Researcher: What surface does this antibody Fv cover?

Modeller: A largely helical, acidic patch with a short loop and an exposed tryptophan, on a transposase family protein from Gammaproteobacteria. All structures and binding outcomes here come from computation, not experiment.

Researcher: The target is: MELKKLMEHISIIPDYRQTWKVEHKLSYILLLTICAVISGAEGWEDIEDFGETHLDFLKQYGDFENGIPVHDTIARVVSCIS

The starting Fv is: VH: QVQLQQSDAELVKPGASVKISCKASGYTFTSYRMHWAKQKPEQGLEWIGYIRPYYGDTKYNEKFKGKATLTADKSSSTAYMQLNSLTSEDSAVYFCKRWGDGHWGQGTTLTVSS VL: DIQMTQSPASLSVSVGETVTITCRASENVEFFVAWYQQKQGKSPQLLVYATSMLKDGVPSRFSGSGSGTQYSLKINSLQSEDFGSYYCQHAADAPLTFGGGTRLEIK

Co-folded model of the target and the binder:
Amino acid sequence: MELKKLMEHISIIPDYRQTWKVEHKLSYILLLTICAVISGAEGWEDIEDFGETHLDFLKQYGDFENGIPVHDTIARVVSCIS
Amino acid sequence: QVQLQQSDAELVKPGASVKISCKASGYTFTSYRMHWAKQKPEQGLEWIGYIRPYYGDTKYNEKFKGKATLTADKSSSTAYMQLNSLTSEDSAVYFCKRWGDGHWGQGTTLTVSS
Amino acid sequence: DIQMTQSPASLSVSVGETVTITCRASENVEFFVAWYQQKQGKSPQLLVYATSMLKDGVPSRFSGSGSGTQYSLKINSLQSEDFGSYYCQHAADAPLTFGGGTRLEIK
Repeated sequence: MELKKLMEHISIIPDYRQTWKVEHKLSYILLLTICAVISGAEGWEDIEDFGETHLDFLKQYGDFENGIPVHDTIARVVSCIS
Repeated sequence: QVQLQQSDAELVKPGASVKISCKASGYTFTSYRMHWAKQKPEQGLEWIGYIRPYYGDTKYNEKFKGKATLTADKSSSTAYMQLNSLTSEDSAVYFCKRWGDGHWGQGTTLTVSS
Repeated sequence: DIQMTQSPASLSVSVGETVTITCRASENVEFFVAWYQQKQGKSPQLLVYATSMLKDGVPSRFSGSGSGTQYSLKINSLQSEDFGSYYCQHAADAPLTFGGGTRLEIK
């Protein structure tokens, strides 16, 4: 797994949100989404479920001290990038 | 090995209720949403809703609100769907489904006949 | 609600042909489109999820593509075991609606 290289690529994506109002860094939300889809997640609710069941793993690569974002938040954040 | 074993086919009269079960094995039941779908013979699939077994909360297709009630029993790793006020339009095969690797139950045929 | 318009509704083809089934979503579904194959009397079986992710064990003659509102499943060099019904489904926002299906029949 080249997860470290993946984090390098997604970390250069600018976070468009106001930083003082966000609970999760954009790169961490993208990490969650990519890992979940690779693991078979079929939609946003599945990505939330993946995050909750793999929180300890995700904490190795990102700050998830506020837990996992709800699926509506994940969807909104990722959709605004494209 | 993930398996979703559904209850046997049901033949019921209009106006009755039925409770279809979906027993999960081979994975952590509380970690995944359980989805339900309806399929009439020779017709397409309709998404009914899901339940999160850990929390007990549900999301329904508006079409099925009041018709379907989704529950889960964590101790038996079993999800349930109750269908109320049955009519012939409820005659269908009903499936449970877990996300990831496309795991579906075998289907439960419901026949509502006068 | 996001609607999935699947076409064609049925298709009569010969073994060895290449087929394409399409689904148009009424709104952007953010690549969360799955494709299922269903044999008569059986449960649906996942072929493709997240637009183009092939489920393990599915033959490489199956492929998915698309973005935004337009998605396709392609079957190259159709085999006799590929006949049956096919459904797309989006998982972008509840309700997680299915396409109307495509019945693939032997010519």

How do they meet?

Modeller: H: and L: mark the binder's heavy and light chains, each numbered sequentially; target residues have no prefix. H:Arg33 forms salt bridges with Glu48 and Asp49, H:Arg52 with Glu48, and H:Lys97 with Glu42. H:Trp99, L:Phe32 and L:Tyr49 lie around the loop from Gly40 to Gly43.

Researcher: Is H:S31F+H:D101Q+L:L96Y positive, negative or null for affinity?

Modeller: Positive, as predicted, so it becomes the running best. L:Tyr96 hydrogen-bonds to Glu45, whereas the leucine had no stable contact, and H:Tyr50 and H:Lys59 also gain bonds to Glu45. H:Phe31 rests against Thr53 as the serine did. H:Gln101 only grazes Gly40, but removes a negative charge near an acidic surface. No mutation can be credited alone.

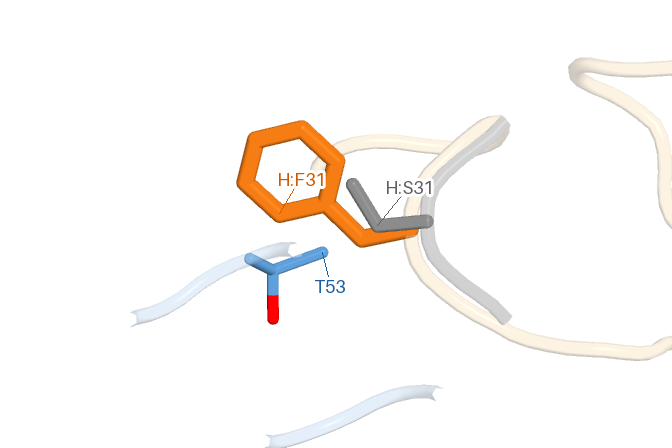
H:S31F beside Thr53, with the old side chain gray, the new one orange and target residues blue. These views use one predicted model apiece and draw its polar contacts as dashes; the text counts only contacts that most of the models share.

Researcher: What is the impact of L:E30V+L:F32L on binding strength?

Modeller: Predicted strength increases, and both mutations carry forward. L:Val30 trades the glutamate's hydrogen bond to Trp44 for packing against Trp44 and Ser79. L:Leu32 keeps Gly43 and Trp44 but releases Glu42 and Ile47. The binder shifts, and the H:Gly100 backbone bonds to Glu42 and Asp46. Compact nonpolar groups may let it settle better around Trp44.

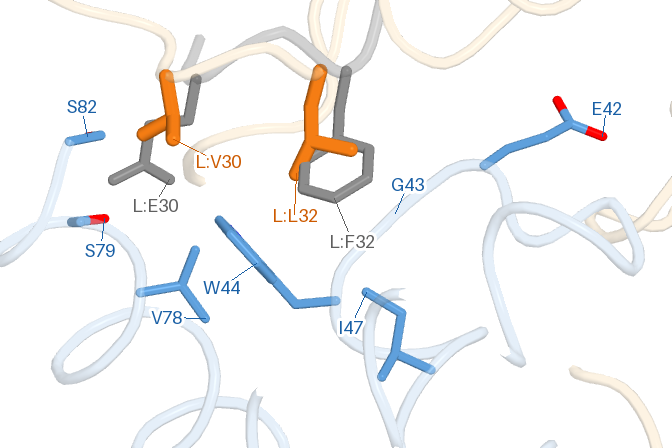
L:E30V+L:F32L with Glu42, Gly43, Trp44, Ile47 and Ser79.

Researcher: Would H:Y32W strengthen the grip?

Modeller: No, modelled binding stays roughly where it was, so the tyrosine remains. It only brushes Asp49, while the tryptophan leans on Asp46 without evident benefit.

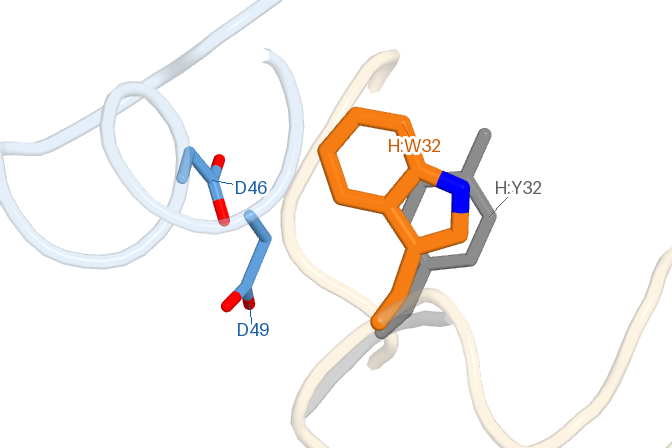
H:Y32W near Asp46 and Asp49.

Researcher: Does H:R33K+L:M53S leave affinity intact?

Modeller: No, predicted affinity drops sharply. In the running best, H:Arg33 bridges Glu48 and Asp49, and L:Met53 touches Val37. The mutant cannot be placed reliably, so its contacts are unknown. Lysine may fail to span both acids as arginine does, but the lost methionine could matter too.

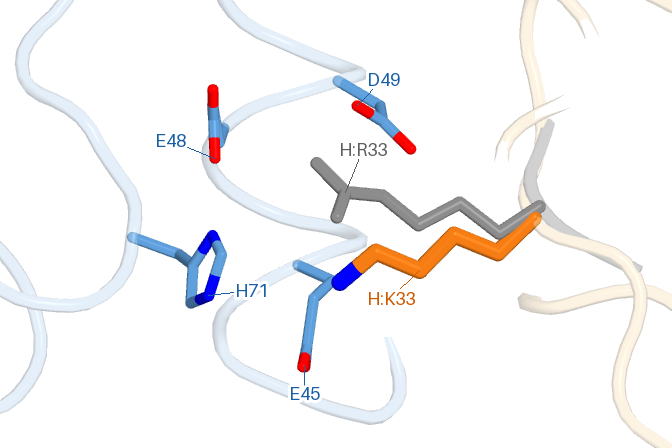
H:R33K laid onto the earlier pose, near Glu45, Glu48, Asp49 and His71.

Researcher: How would you rate H:Y32D+H:W99M+L:Y49V for affinity?

Modeller: Strongly negative, by prediction. L:Val49 keeps contact with Glu42 but loses the tyrosine's wider packing and its bonds to the Val37 and Gly40 backbone. H:Met99 meets Glu42 as the tryptophan did. H:Asp32 still grazes Asp49, now acid against acid, and the arginine bridges to Glu48 disappear. Repulsion is plausible, though not isolated.

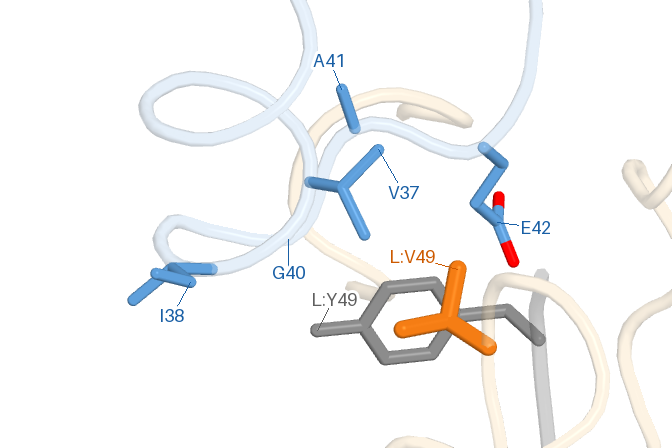
L:Y49V beside Val37, Gly40, Ala41 and Glu42.

Researcher: What does L:L32H do to binding strength?

Modeller: Computed strength decreases. Histidine retains the leucine's contacts with Gly43 and Trp44 and adds a bond to the Glu42 backbone. However, H:Gly100 loses its bond to Asp46, and H:Gln101 its bonds to Ser39 and Gly40. The polar ring may unsettle the neighbouring heavy-chain loop.

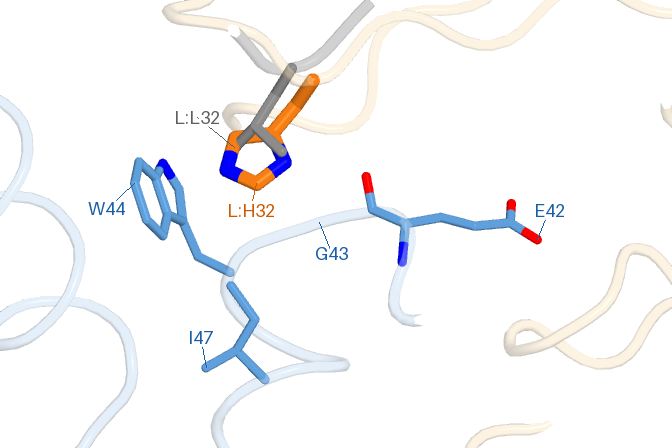
L:L32H with Glu42, Gly43, Trp44 and Ile47.

Researcher: Would L:A92N tighten the hold?

Modeller: No, expected binding is about the same, and alanine stays. Asparagine keeps the backbone hydrogen bond to Trp44 and adds one from its side chain, which perhaps only repays the cost of shedding water.

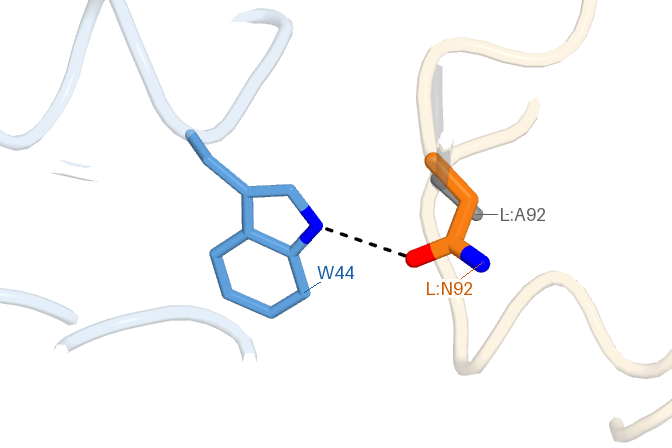
L:A92N beside Trp44.

Researcher: Does L:Y49S preserve affinity?

Modeller: Yes, predicted affinity is essentially intact, though the mutation is not adopted. Serine merely skims Gly40, Ala41 and Glu42, giving up the tyrosine's packing and hydrogen bonds. Neighbours may compensate: L:Tyr36 bonds to Glu42, L:Ala50 meets Val37 and L:Met53 reaches Ile38.

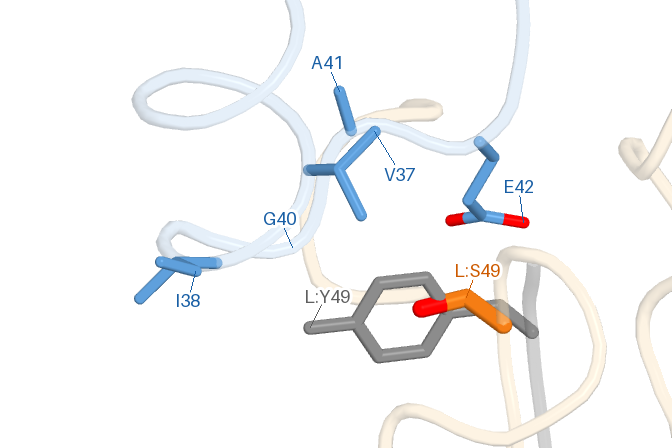
L:Y49S with Val37, Ile38, Gly40, Ala41 and Glu42.

Researcher: Is H:W99S positive, negative or null?

Modeller: Null, most likely, going by the prediction, so the running best stands. The tryptophan's packing against Glu42 gives way to a serine hydrogen bond with Asp46, and H:Gln101 settles against Gly40. The large ring seems dispensable.

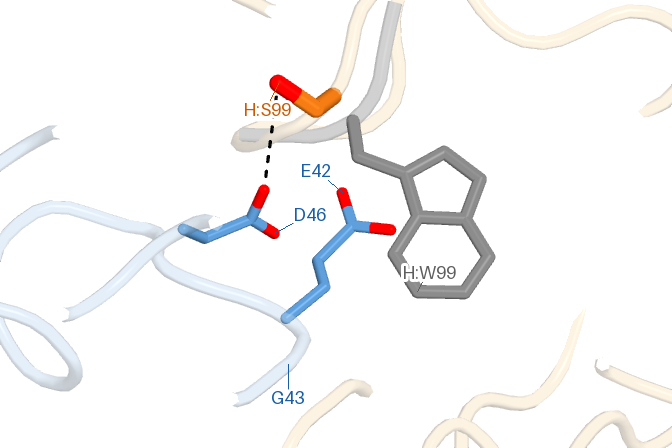
H:W99S near Glu42, Gly43 and Asp46.

Researcher: How does H:W99G affect binding strength?

Modeller: Modelled strength increases, making this the running best. Glycine gives up the Glu42 packing and hardly reaches Asp46. H:Gln101 gains packing against Gly40, but it does so with serine too, so contacts don't explain the improvement. Glycine's backbone freedom may suit this loop.

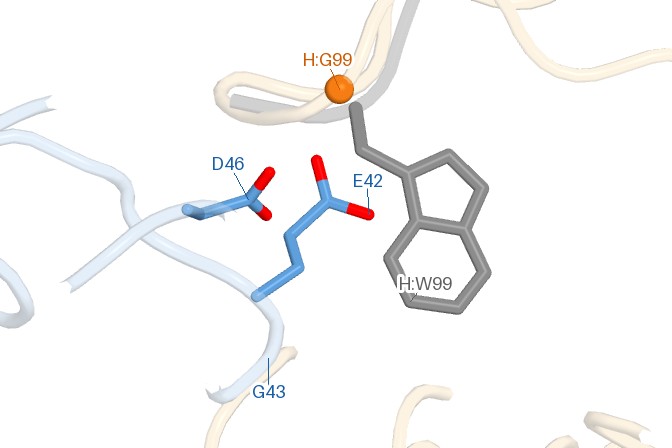
H:W99G near Glu42, Gly43 and Asp46.

Researcher: Would H:Y50P+H:R52E+L:A92M strengthen the grip?

Modeller: No, it is predicted to weaken the grip greatly. H:Pro50 loses the tyrosine's hydrogen bond and most of its contact with Glu45. H:Glu52 loses the Glu48 salt bridge and brings negative charge toward an acidic helix. L:Met92 lies against Trp44 without the former backbone bond. Charge reversal is a likely contributor, but any of these losses could count.

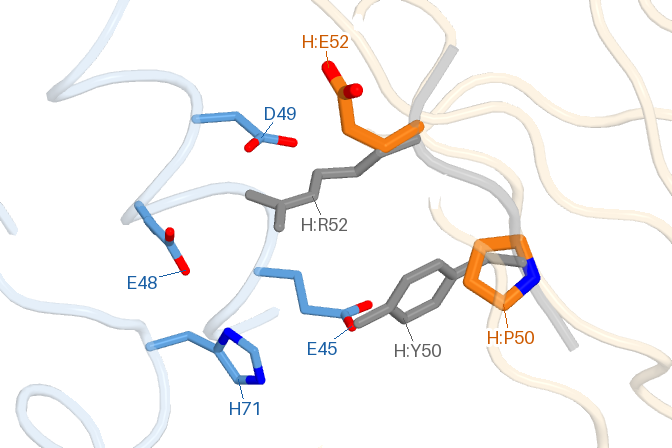
H:Y50P+H:R52E with Glu45, Glu48, Asp49 and His71.

Researcher: Does L:V30G+L:A92V leave affinity intact?

Modeller: No, computed affinity drops. L:Gly30 has no side chain to cover Trp44 and Ser79, and L:Val92 loses the backbone bond to Trp44. Farther away, H:Arg33 gains a bridge to Glu45, but H:Arg52 and H:Gly100 lose their bonds. Loosening around Trp44 may spread across the interface.

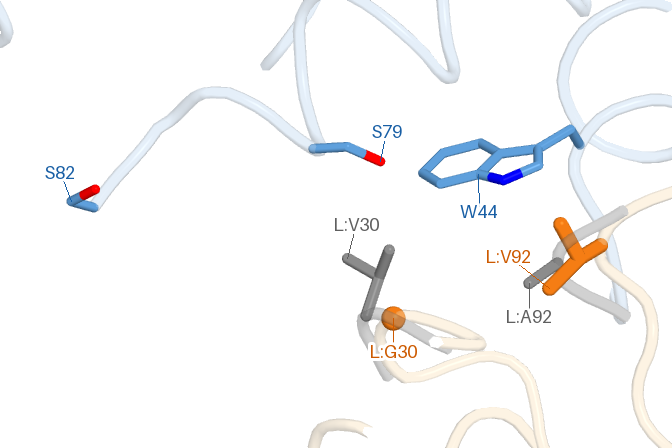
L:V30G+L:A92V with Trp44, Ser79 and Ser82.

Researcher: How does H:R52T+H:G100D+L:Y49F rate for affinity?

Modeller: Strongly negative in the prediction, with no trustworthy placement from which to read new contacts. The mutations remove the arginine that pairs with Glu48 and the hydroxyl that bonds to the Val37 backbone. They also put an aspartate where H:Gly100 bonds to Glu42 and Asp46, which probably invites repulsion.

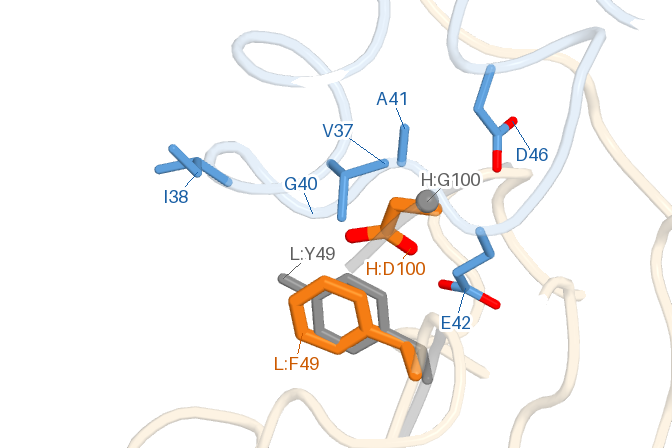
H:G100D+L:Y49F laid onto the earlier pose, near Val37, Gly40, Glu42 and Asp46.

Researcher: What is the impact of H:G100S+H:Q101S+L:L32F?

Modeller: Predicted binding strength decreases. H:Ser100 keeps the backbone bond to Asp46 but not to Glu42. H:Ser101 retains its backbone bonds while losing the glutamine's bond to Ser39 and packing against Gly40. L:Phe32 adds Val37, Glu42 and Ile47 to the leucine's contacts, yet that broader packing does not rescue the mutant.

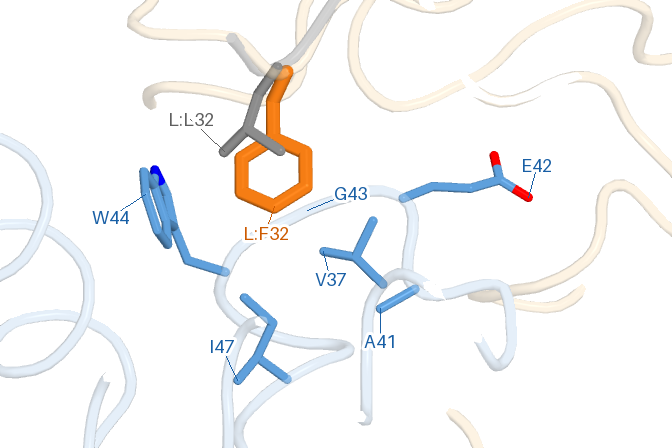
L:L32F with Val37, Glu42, Gly43, Trp44 and Ile47.

Researcher: Would H:G100Y+L:A50Y improve the hold?

Modeller: No, the modelled hold is far weaker, and no reliable bound arrangement emerges. In the running best, H:Gly100 brings its backbone up to Glu42 and Asp46, while L:Ala50 just reaches Val37. A bulky ring at either position might block that approach.

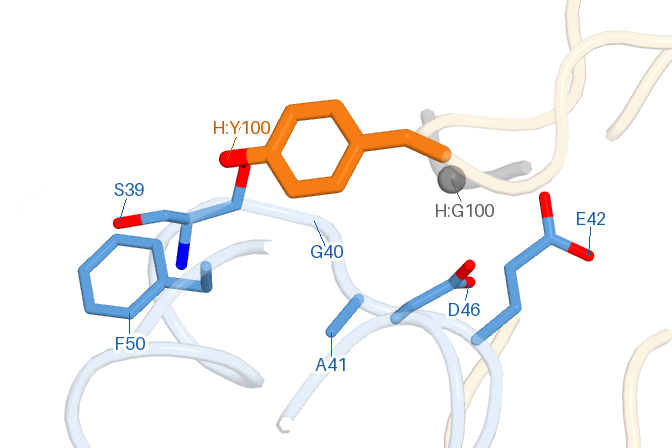
H:G100Y near Ser39, Gly40, Ala41, Glu42, Asp46 and Phe50.

Researcher: Does L:Y96R leave affinity intact?

Modeller: Yes, expected affinity is about the same, and tyrosine is kept. Arginine replaces its hydrogen bond and packing at Glu45 with salt bridges to Glu45 and Asp46. Meanwhile H:Tyr50 and H:Gly100 lose bonds to those same acids, so the gains and losses may cancel.

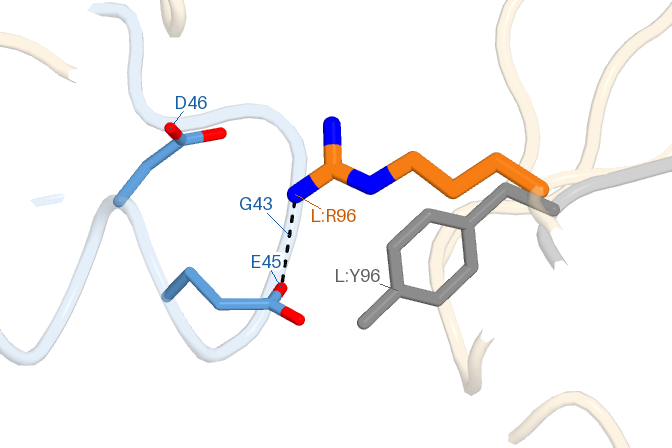
L:Y96R with Gly43, Glu45 and Asp46.

Researcher: Which design is best overall?

Modeller: The one carrying H:S31F+H:W99G+H:D101Q+L:E30V+L:F32L+L:L96Y. It is predicted to bind far better than the start, with moderate confidence in its interface.

Its sequence is: VH: QVQLQQSDAELVKPGASVKISCKASGYTFTFYRMHWAKQKPEQGLEWIGYIRPYYGDTKYNEKFKGKATLTADKSSSTAYMQLNSLTSEDSAVYFCKRGGQGHWGQGTTLTVSS VL: DIQMTQSPASLSVSVGETVTITCRASENVVFLVAWYQQKQGKSPQLLVYATSMLKDGVPSRFSGSGSGTQYSLKINSLQSEDFGSYYCQHAADAPYTFGGGTRLEIK

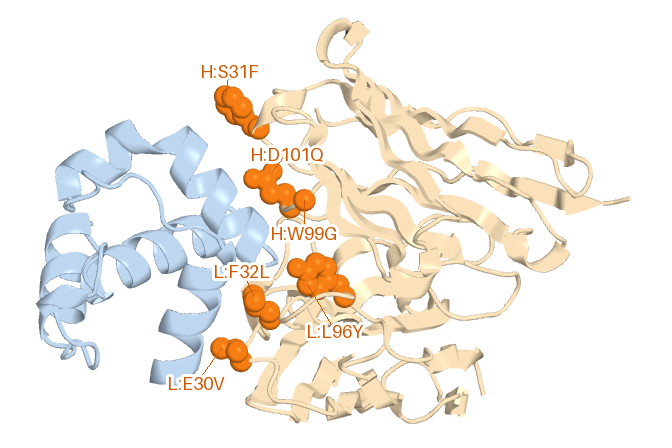
The final complex, with the target pale blue, the binder pale orange and side chains that differ from the start as orange spheres.

Researcher: What does this target want from a binder?

Modeller: The predictions favor positive charges and hydrogen-bond donors facing its acids: H:Arg33 at Glu48 and Asp49, H:Arg52 at Glu48, H:Lys97 at Glu42, and H:Lys59, H:Tyr50 and L:Tyr96 around Glu45. They favor glycines at H:99 and H:100, followed by H:Gln101, so that backbone can approach Gly40, Glu42 and Asp46. Around Trp44 they prefer the modest nonpolar L:Val30 and L:Leu32, with a backbone bond from L:92. Serine is tolerated at L:49, asparagine at L:92 and arginine at L:96.

They disfavor histidine at L:32. From combined mutations only, they also argue against replacing the two arginines, adding acids near the acidic patch, enlarging H:Gly100 or stripping contacts from Trp44. Extra contacts alone do not reliably improve predicted binding, particularly when they displace existing bonds.